# Shaping a nanobody against a thioredoxin family protein

The surface this nanobody covers is a short loop and the helix that follows it, together with neighbouring strands, on a thioredoxin family protein from Bacteroidota. Every structure here is computed, and every gain or loss in binding is a prediction rather than a measurement.

Target: MEEKEPIVIEMYYTLSCPNCRVFKQLLKDVLPQFGNKFILRMSLANSPRGMIKTMKLGIYAVPALLIDNQIVFKSVPEKAQLIDILEKF

Starting nanobody: QVQLQESGGGLVQAGGSLRLSCAASAATLSTYAVGWYRQAPGKERAAAAAALSDGLTRAADSVKGRFTISRDNAKNTVYLQMNSLKPEDTAVYYCAAEDESVTGSIYWGQGTQVTVSS

Co-folded model of the target and the binder:
């Protein structure tokens, strides 16, 4: 197996966001089946970095999920939808 | 790991200016995103301004054109220049630094009070 940098999955969230917790748990349930292919970054939308990144990406609601710096979901997907998209990377 | 200490708060009349400083220790801020936040009595803490390590900045709409974030990497210090101050700017101001890596952490200062009198 070639050693490659894992593909970054990034989820923008806030501390008072119940759906963000649901999405985080879904990612925890799904990501292990992909081994080392992905790495999950949890990003506070109103943090120093998040404040600038969300502006540039046009993100104005959470949760928002990015794969390889592209917005893929703006809400919690069905498990099958998440798996289907992760398989395309 | 990063320790942050704010200074420069105080009492100022409306229309005046203040410059807040945030000195960092235990780590170098040059690779961190930095920001200033404020919390007024009875309100949630809100972002005022932020800067990435590459120099991109953003100010919140409520302070745009009046507040400017900057940093001096040689002094390991972040600044907030506040101009045209209004009574509604009265708040405790907090400095934050965020590791921009995938596993990044956010570090917060203890806050400095800014009071703007009419």

Numbering runs sequentially along each chain, not by an antibody scheme. Replacements are always in the nanobody. Each variant is built on and compared with the baseline, the best design so far.

## R58M

Q: What happens when methionine replaces this CDR2 arginine?

A: The variant comes out behind in the prediction. R58 hydrogen-bonds to the backbone of target M51 and lies against target M51 and M55. Methionine touches target I52 and M55 but cannot donate that bond, which probably explains the loss.

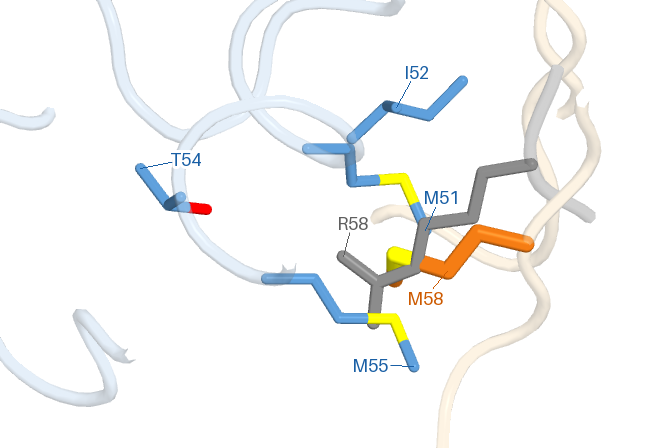
R58M beside target M51, I52 and M55, with the old side chain gray, the new one orange and target residues blue. Dashes in these pictures mark polar contacts in a single prediction; the description keeps to bonds found in a majority of the models.

## T57I, R58T and D99F

Q: How do two CDR2 replacements fare alongside one in CDR3?

A: They fall far behind, with no dependable binding arrangement predicted. T57 and D99 only graze the target. Threonine is probably too short to reproduce the R58 hydrogen bond, though the three effects cannot be separated.

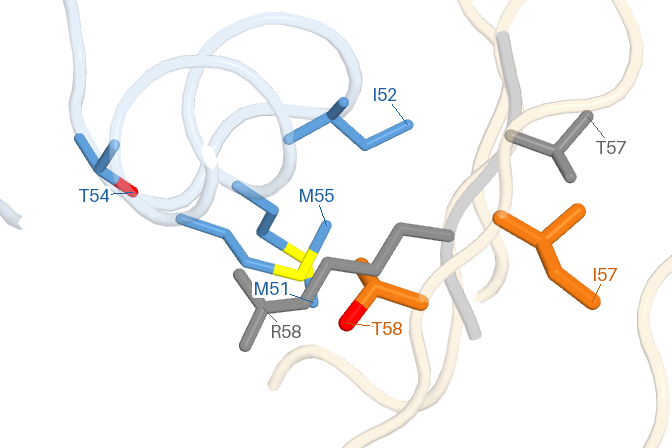
R58T and T57I near target M51, I52 and M55.

## V34M and V102E

Q: What follows from methionine in CDR1 and glutamate in CDR3?

A: The prediction comes out about level, so the baseline stays. Either residue at 34 just brushes target P48. Position 102 trades its contact with target R41 for a faint one with target R49, which nanobody E100 now also meets.

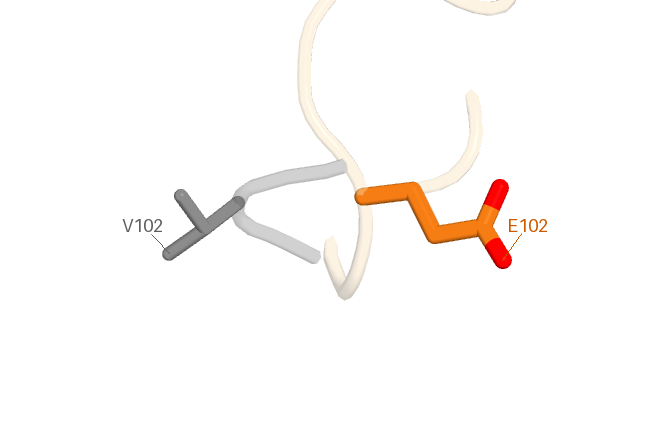
A close-up of V102E.

## L52M and E98V

Q: What if CDR2 gains a methionine and CDR3 a valine?

A: This pair comes out far behind, and its placement is uncertain. L52 rests on target R49 and I52. E98 hydrogen-bonds to target S47 and the backbone of target R49. Valine's side chain can make neither bond, a likely contributor.

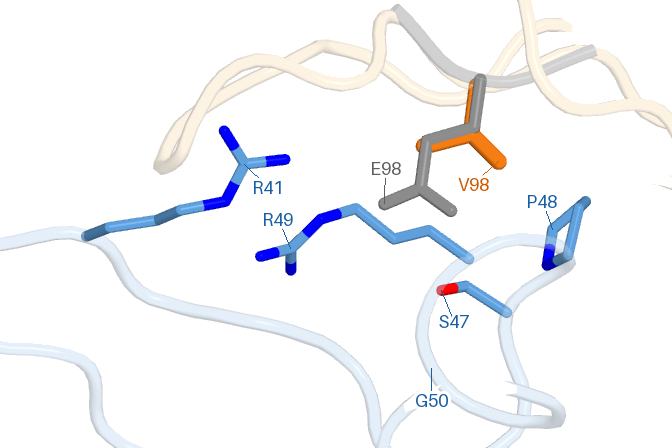
E98V with target S47, P48 and R49.

## G35R and L52V

Q: How does a larger CDR1 residue combine with a smaller CDR2 one?

A: The prediction puts the variant far behind, without settling on a complex. G35 sits at the edge of target P48, where arginine may not fit. Valine may also fall short of the leucine's contacts.

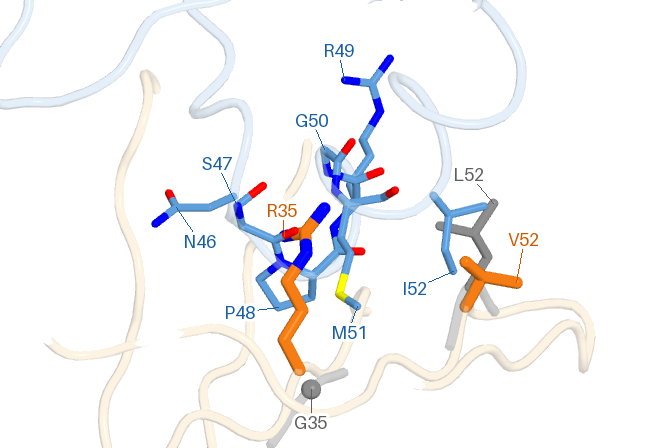
L52V and G35R around target P48, R49 and I52.

## L52I and E98H

Q: Where do isoleucine in CDR2 and histidine in CDR3 leave the design?

A: Behind in the prediction, and bound in a different orientation. H98 touches target P48 and I52 without either of glutamate's hydrogen bonds. Position 52 leaves target R49 for target M55 and K56, suggesting that the original residues help hold the nanobody in register.

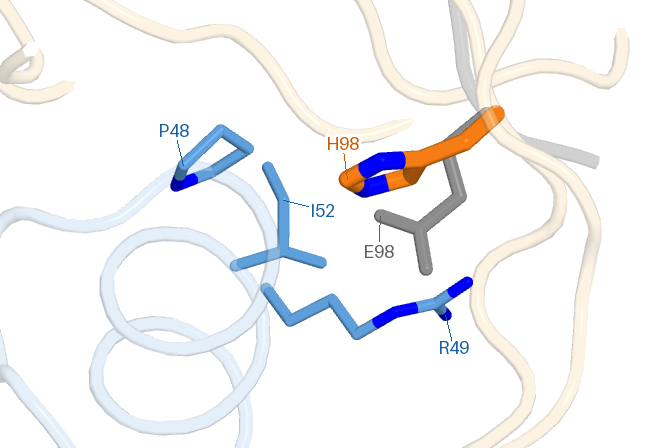
E98H near target P48, R49 and I52.

## L56W and T103D

Q: What do tryptophan in CDR2 and aspartate in CDR3 bring?

A: Together they come out ahead in the prediction and become the baseline. L56 meets only target K56, whereas tryptophan also covers target M55. Position 103 goes from skimming target R41 to no lasting contact. The wider nonpolar coverage may help, but neither replacement is tested alone.

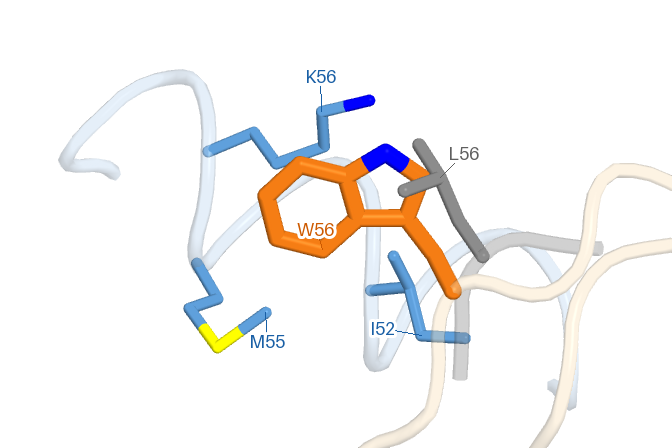
L56W against target I52, M55 and K56.

## T57P and S101A

Q: What is the effect of proline in CDR2 with alanine in CDR3?

A: Predicted binding drops behind the baseline. Position 57 loses its light touch on the target helix, and nanobody W56 leaves target M55. The backbone hydrogen bond from position 101 to target R41 also disappears. Alanine has the same backbone groups as serine, so altered loop shape is a plausible cause.

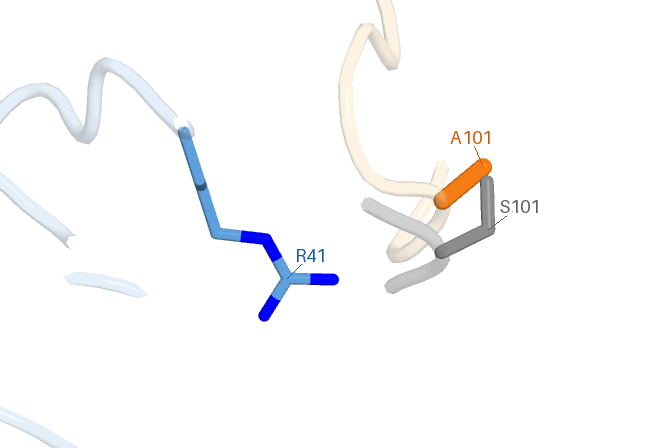
S101A beside target R41.

## A51G and I106D

Q: How does the design take glycine in CDR2 and aspartate in CDR3?

A: It lands far behind, with no reliable fit predicted. A51 only skims target I52, and I106 skims target L44 and S47. Glycine may loosen CDR2, or a charge may sit poorly beside the target leucine; such faint contacts leave the cause open.

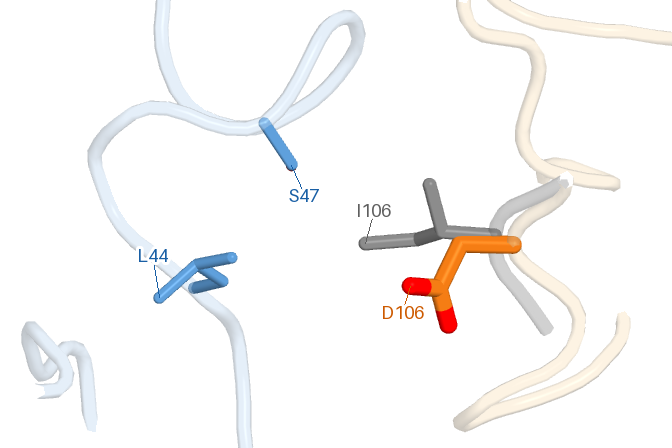
I106D near target L44 and S47.

## R58F

Q: What does an aromatic ring do at this CDR2 position?

A: It comes out behind in the prediction. Phenylalanine contacts target M51, I52 and M55, and several contacts form elsewhere, although nanobody A50 leaves target M51. As with methionine, the hydrogen bond to the target backbone is gone, and extra packing apparently does not compensate.

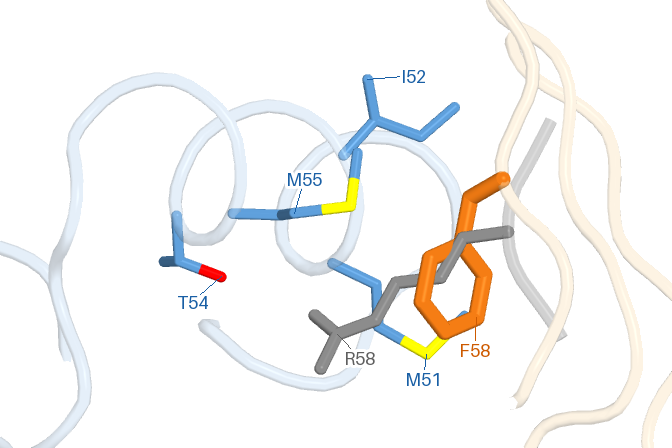
R58F among target M51, I52 and M55.

## E98L

Q: What happens when leucine replaces this CDR3 glutamate?

A: The prediction places it far behind and finds no trustworthy arrangement. This single replacement isolates position 98. Leucine is similar in size but cannot hydrogen-bond to target S47 or the target R49 backbone, so the carboxylate appears to be what matters.

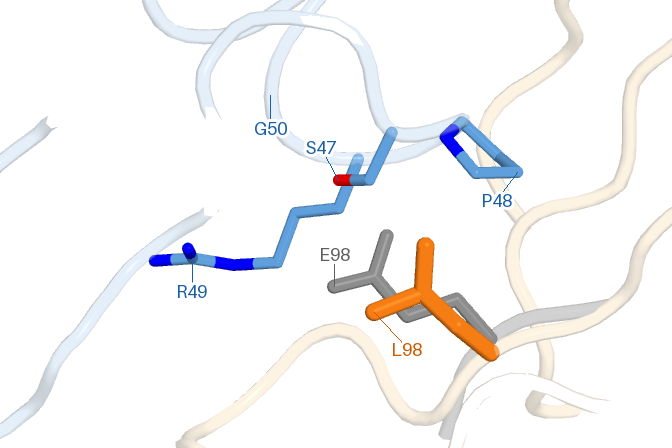
E98L with target S47, P48 and R49.

## V34F, A50M and T57V

Q: How do three hydrophobic replacements across CDR1 and CDR2 fare?

A: Far behind, with no convincing complex predicted. V34 and T57 are marginal contacts, but A50 nestles against target P48, M51 and I52. Methionine may overfill that space, though the other two could contribute.

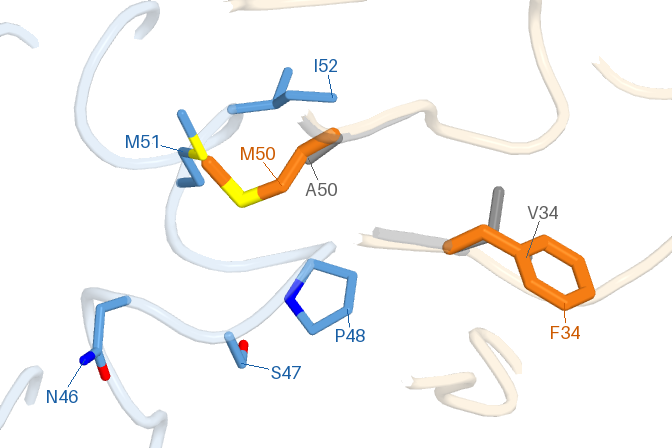
A50M and V34F near target P48, M51 and I52.

## A33V, L52Y and V102I

Q: What comes of enlarging one side chain in each CDR?

A: The variant trails far behind in the prediction, its position unresolved. A33 lies against target P48 and R49, L52 against target R49 and I52, and V102 against target R41. Added bulk could crowd any of these sites.

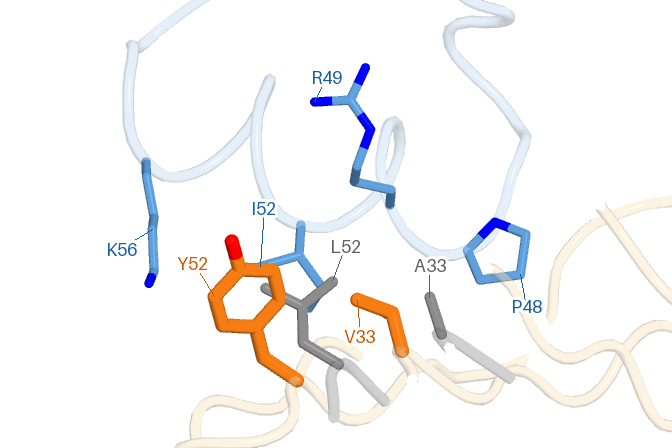
L52Y and A33V around target P48, R49 and I52.

## W56M, S101G and V102W

Q: What about methionine in CDR2 with glycine and tryptophan in CDR3?

A: The prediction puts this trio ahead, and it becomes the baseline. M56 keeps target K56 and exchanges target M55 for I52. G101 retains the backbone hydrogen bond to target R41, while W102 spreads across target V8, I39, L40 and R41. This comparison cannot say which replacement helps.

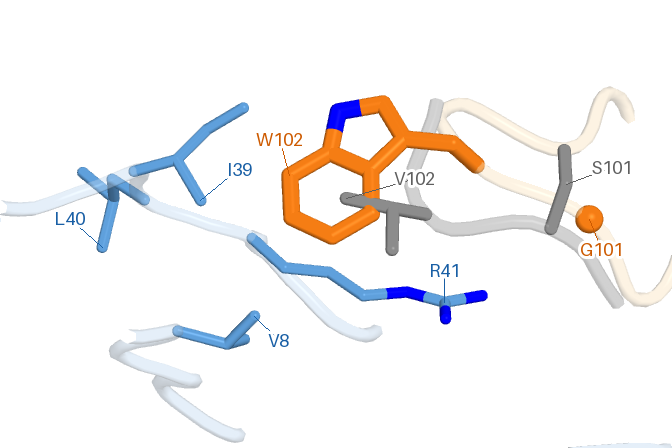
V102W and S101G with target V8, I39, L40 and R41.

## A50R, G101L and W102L

Q: How does arginine in CDR2 work with two leucines in CDR3?

A: The combination comes out far behind, and the prediction cannot place it reliably. Arginine brings length and charge to the snug, nonpolar site of A50. The leucines might also disturb the loop's hold on target R41.

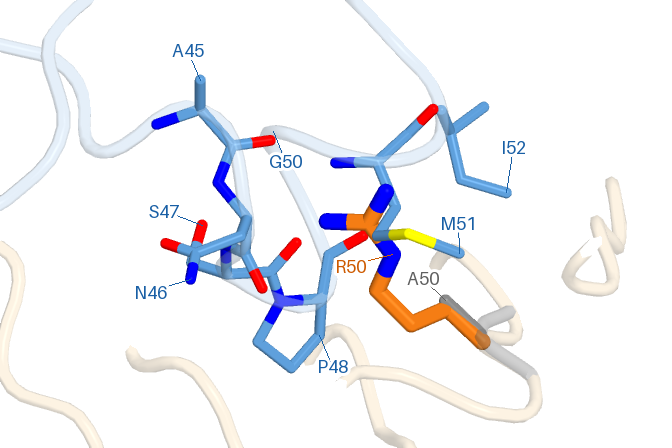
A50R near target P48, M51 and I52.

## A96F and W102F

Q: What do two phenylalanines in CDR3 do?

A: They leave the variant far behind, with no firm binding geometry predicted. A96 borders target P48, where a ring may clash. Phenylalanine at 102 could alter the contacts with the target strands, but its share is unknown.

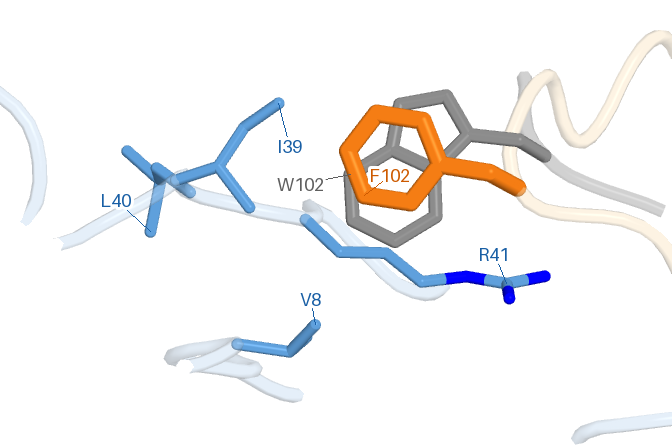
W102F beside target V8, I39 and R41.

## L52R and I106L

Q: What results from arginine in CDR2 and leucine in CDR3?

A: The pair comes out behind in the prediction. R52 keeps target I52 but loses target R49 and approaches target K56, whose positive charge probably repels it. L106 meets target P48, and nanobody E100 loses its backbone hydrogen bond to target R41.

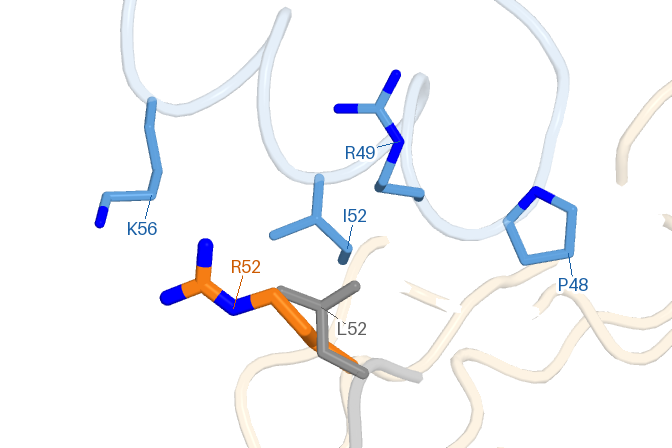
L52R with target R49, I52 and K56.

## W102V

Q: What happens when this CDR3 position returns to valine?

A: It comes out ahead in the prediction and is carried forward. Valine touches only target V8 and I39, giving up target L40 and R41. However, nanobody E98 gains a salt bridge to target R41, nanobody D99 replaces E100 as a backbone partner of that arginine, and E100 meets target R49. The smaller side chain seems to let CDR3 settle more favorably.

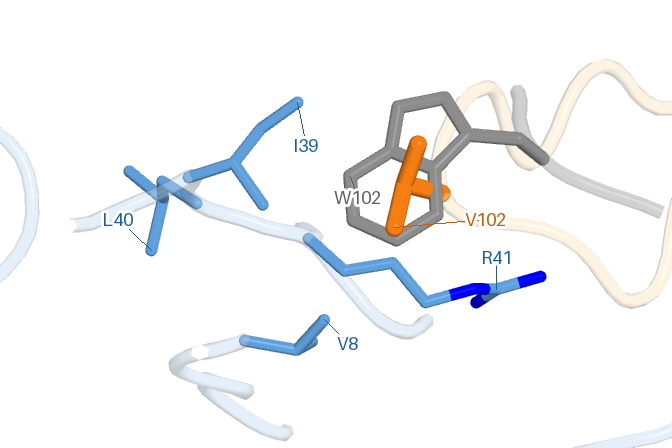
W102V with target V8, I39, L40 and R41.

## M56T and E98H

Q: How do threonine in CDR2 and histidine in CDR3 compare with the baseline?

A: They finish far behind in the prediction, and the nanobody shifts. T56 gives up target I52 and K56, just reaching target M55. H98 touches target P48 and I52 but loses the salt bridge and both hydrogen bonds. Despite some new contacts, nanobody A33 leaves target P48 and R49, and nanobody Y37 loses its bond to the target N46 backbone.

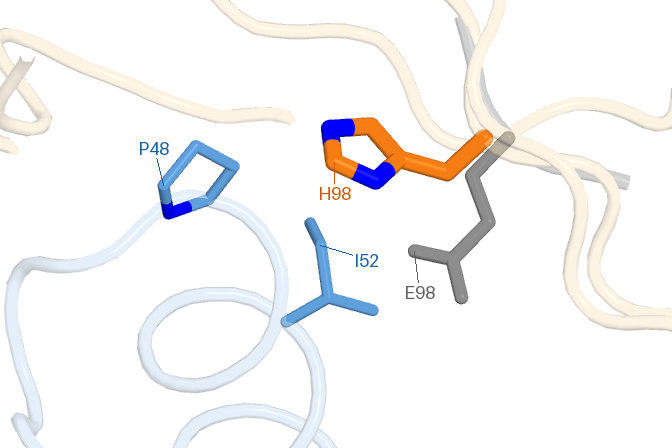
E98H beside target P48 and I52.

## The resulting design

The best design is the W102V variant, which differs from the start by L56M, S101G and T103D. It comes out far ahead of the start in the prediction, with a confidently modelled interface.

Final nanobody: QVQLQESGGGLVQAGGSLRLSCAASAATLSTYAVGWYRQAPGKERAAAAAALSDGMTRAADSVKGRFTISRDNAKNTVYLQMNSLKPEDTAVYYCAAEDEGVDGSIYWGQGTQVTVSS

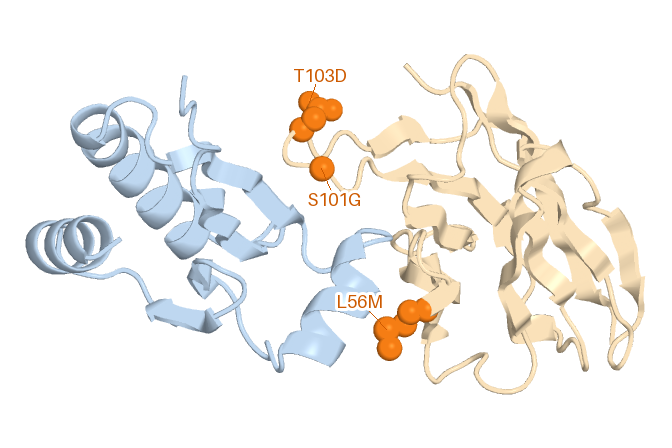
The whole final complex, with the target pale blue, the nanobody pale orange and side chains that differ from the start as orange spheres.

## What this target wants from a binder

The predictions favor polar anchors around a close, nonpolar fit. Nanobody E98 engages target R41, S47 and R49, and every variant replacing it falls behind. Nanobody R58 bonds to the target M51 backbone, and neither methionine nor phenylalanine matches it. Framework Y37 bonds to the target N46 backbone, though it is never varied.

Around target P48, M51 and I52, the predictions favor small alanines at nanobody positions 33 and 50, leucine at 52 and a sizeable hydrophobic residue at 56. In CDR3, the favored loop offers the backbones of D99 and G101 to target R41, with compact V102 against target V8 and I39.

They argue against removing the anchors and, more tentatively because those replacements come in groups, against bulk near target P48 or positive charge near target K56. A side chain that touches more of this target does not necessarily improve predicted binding.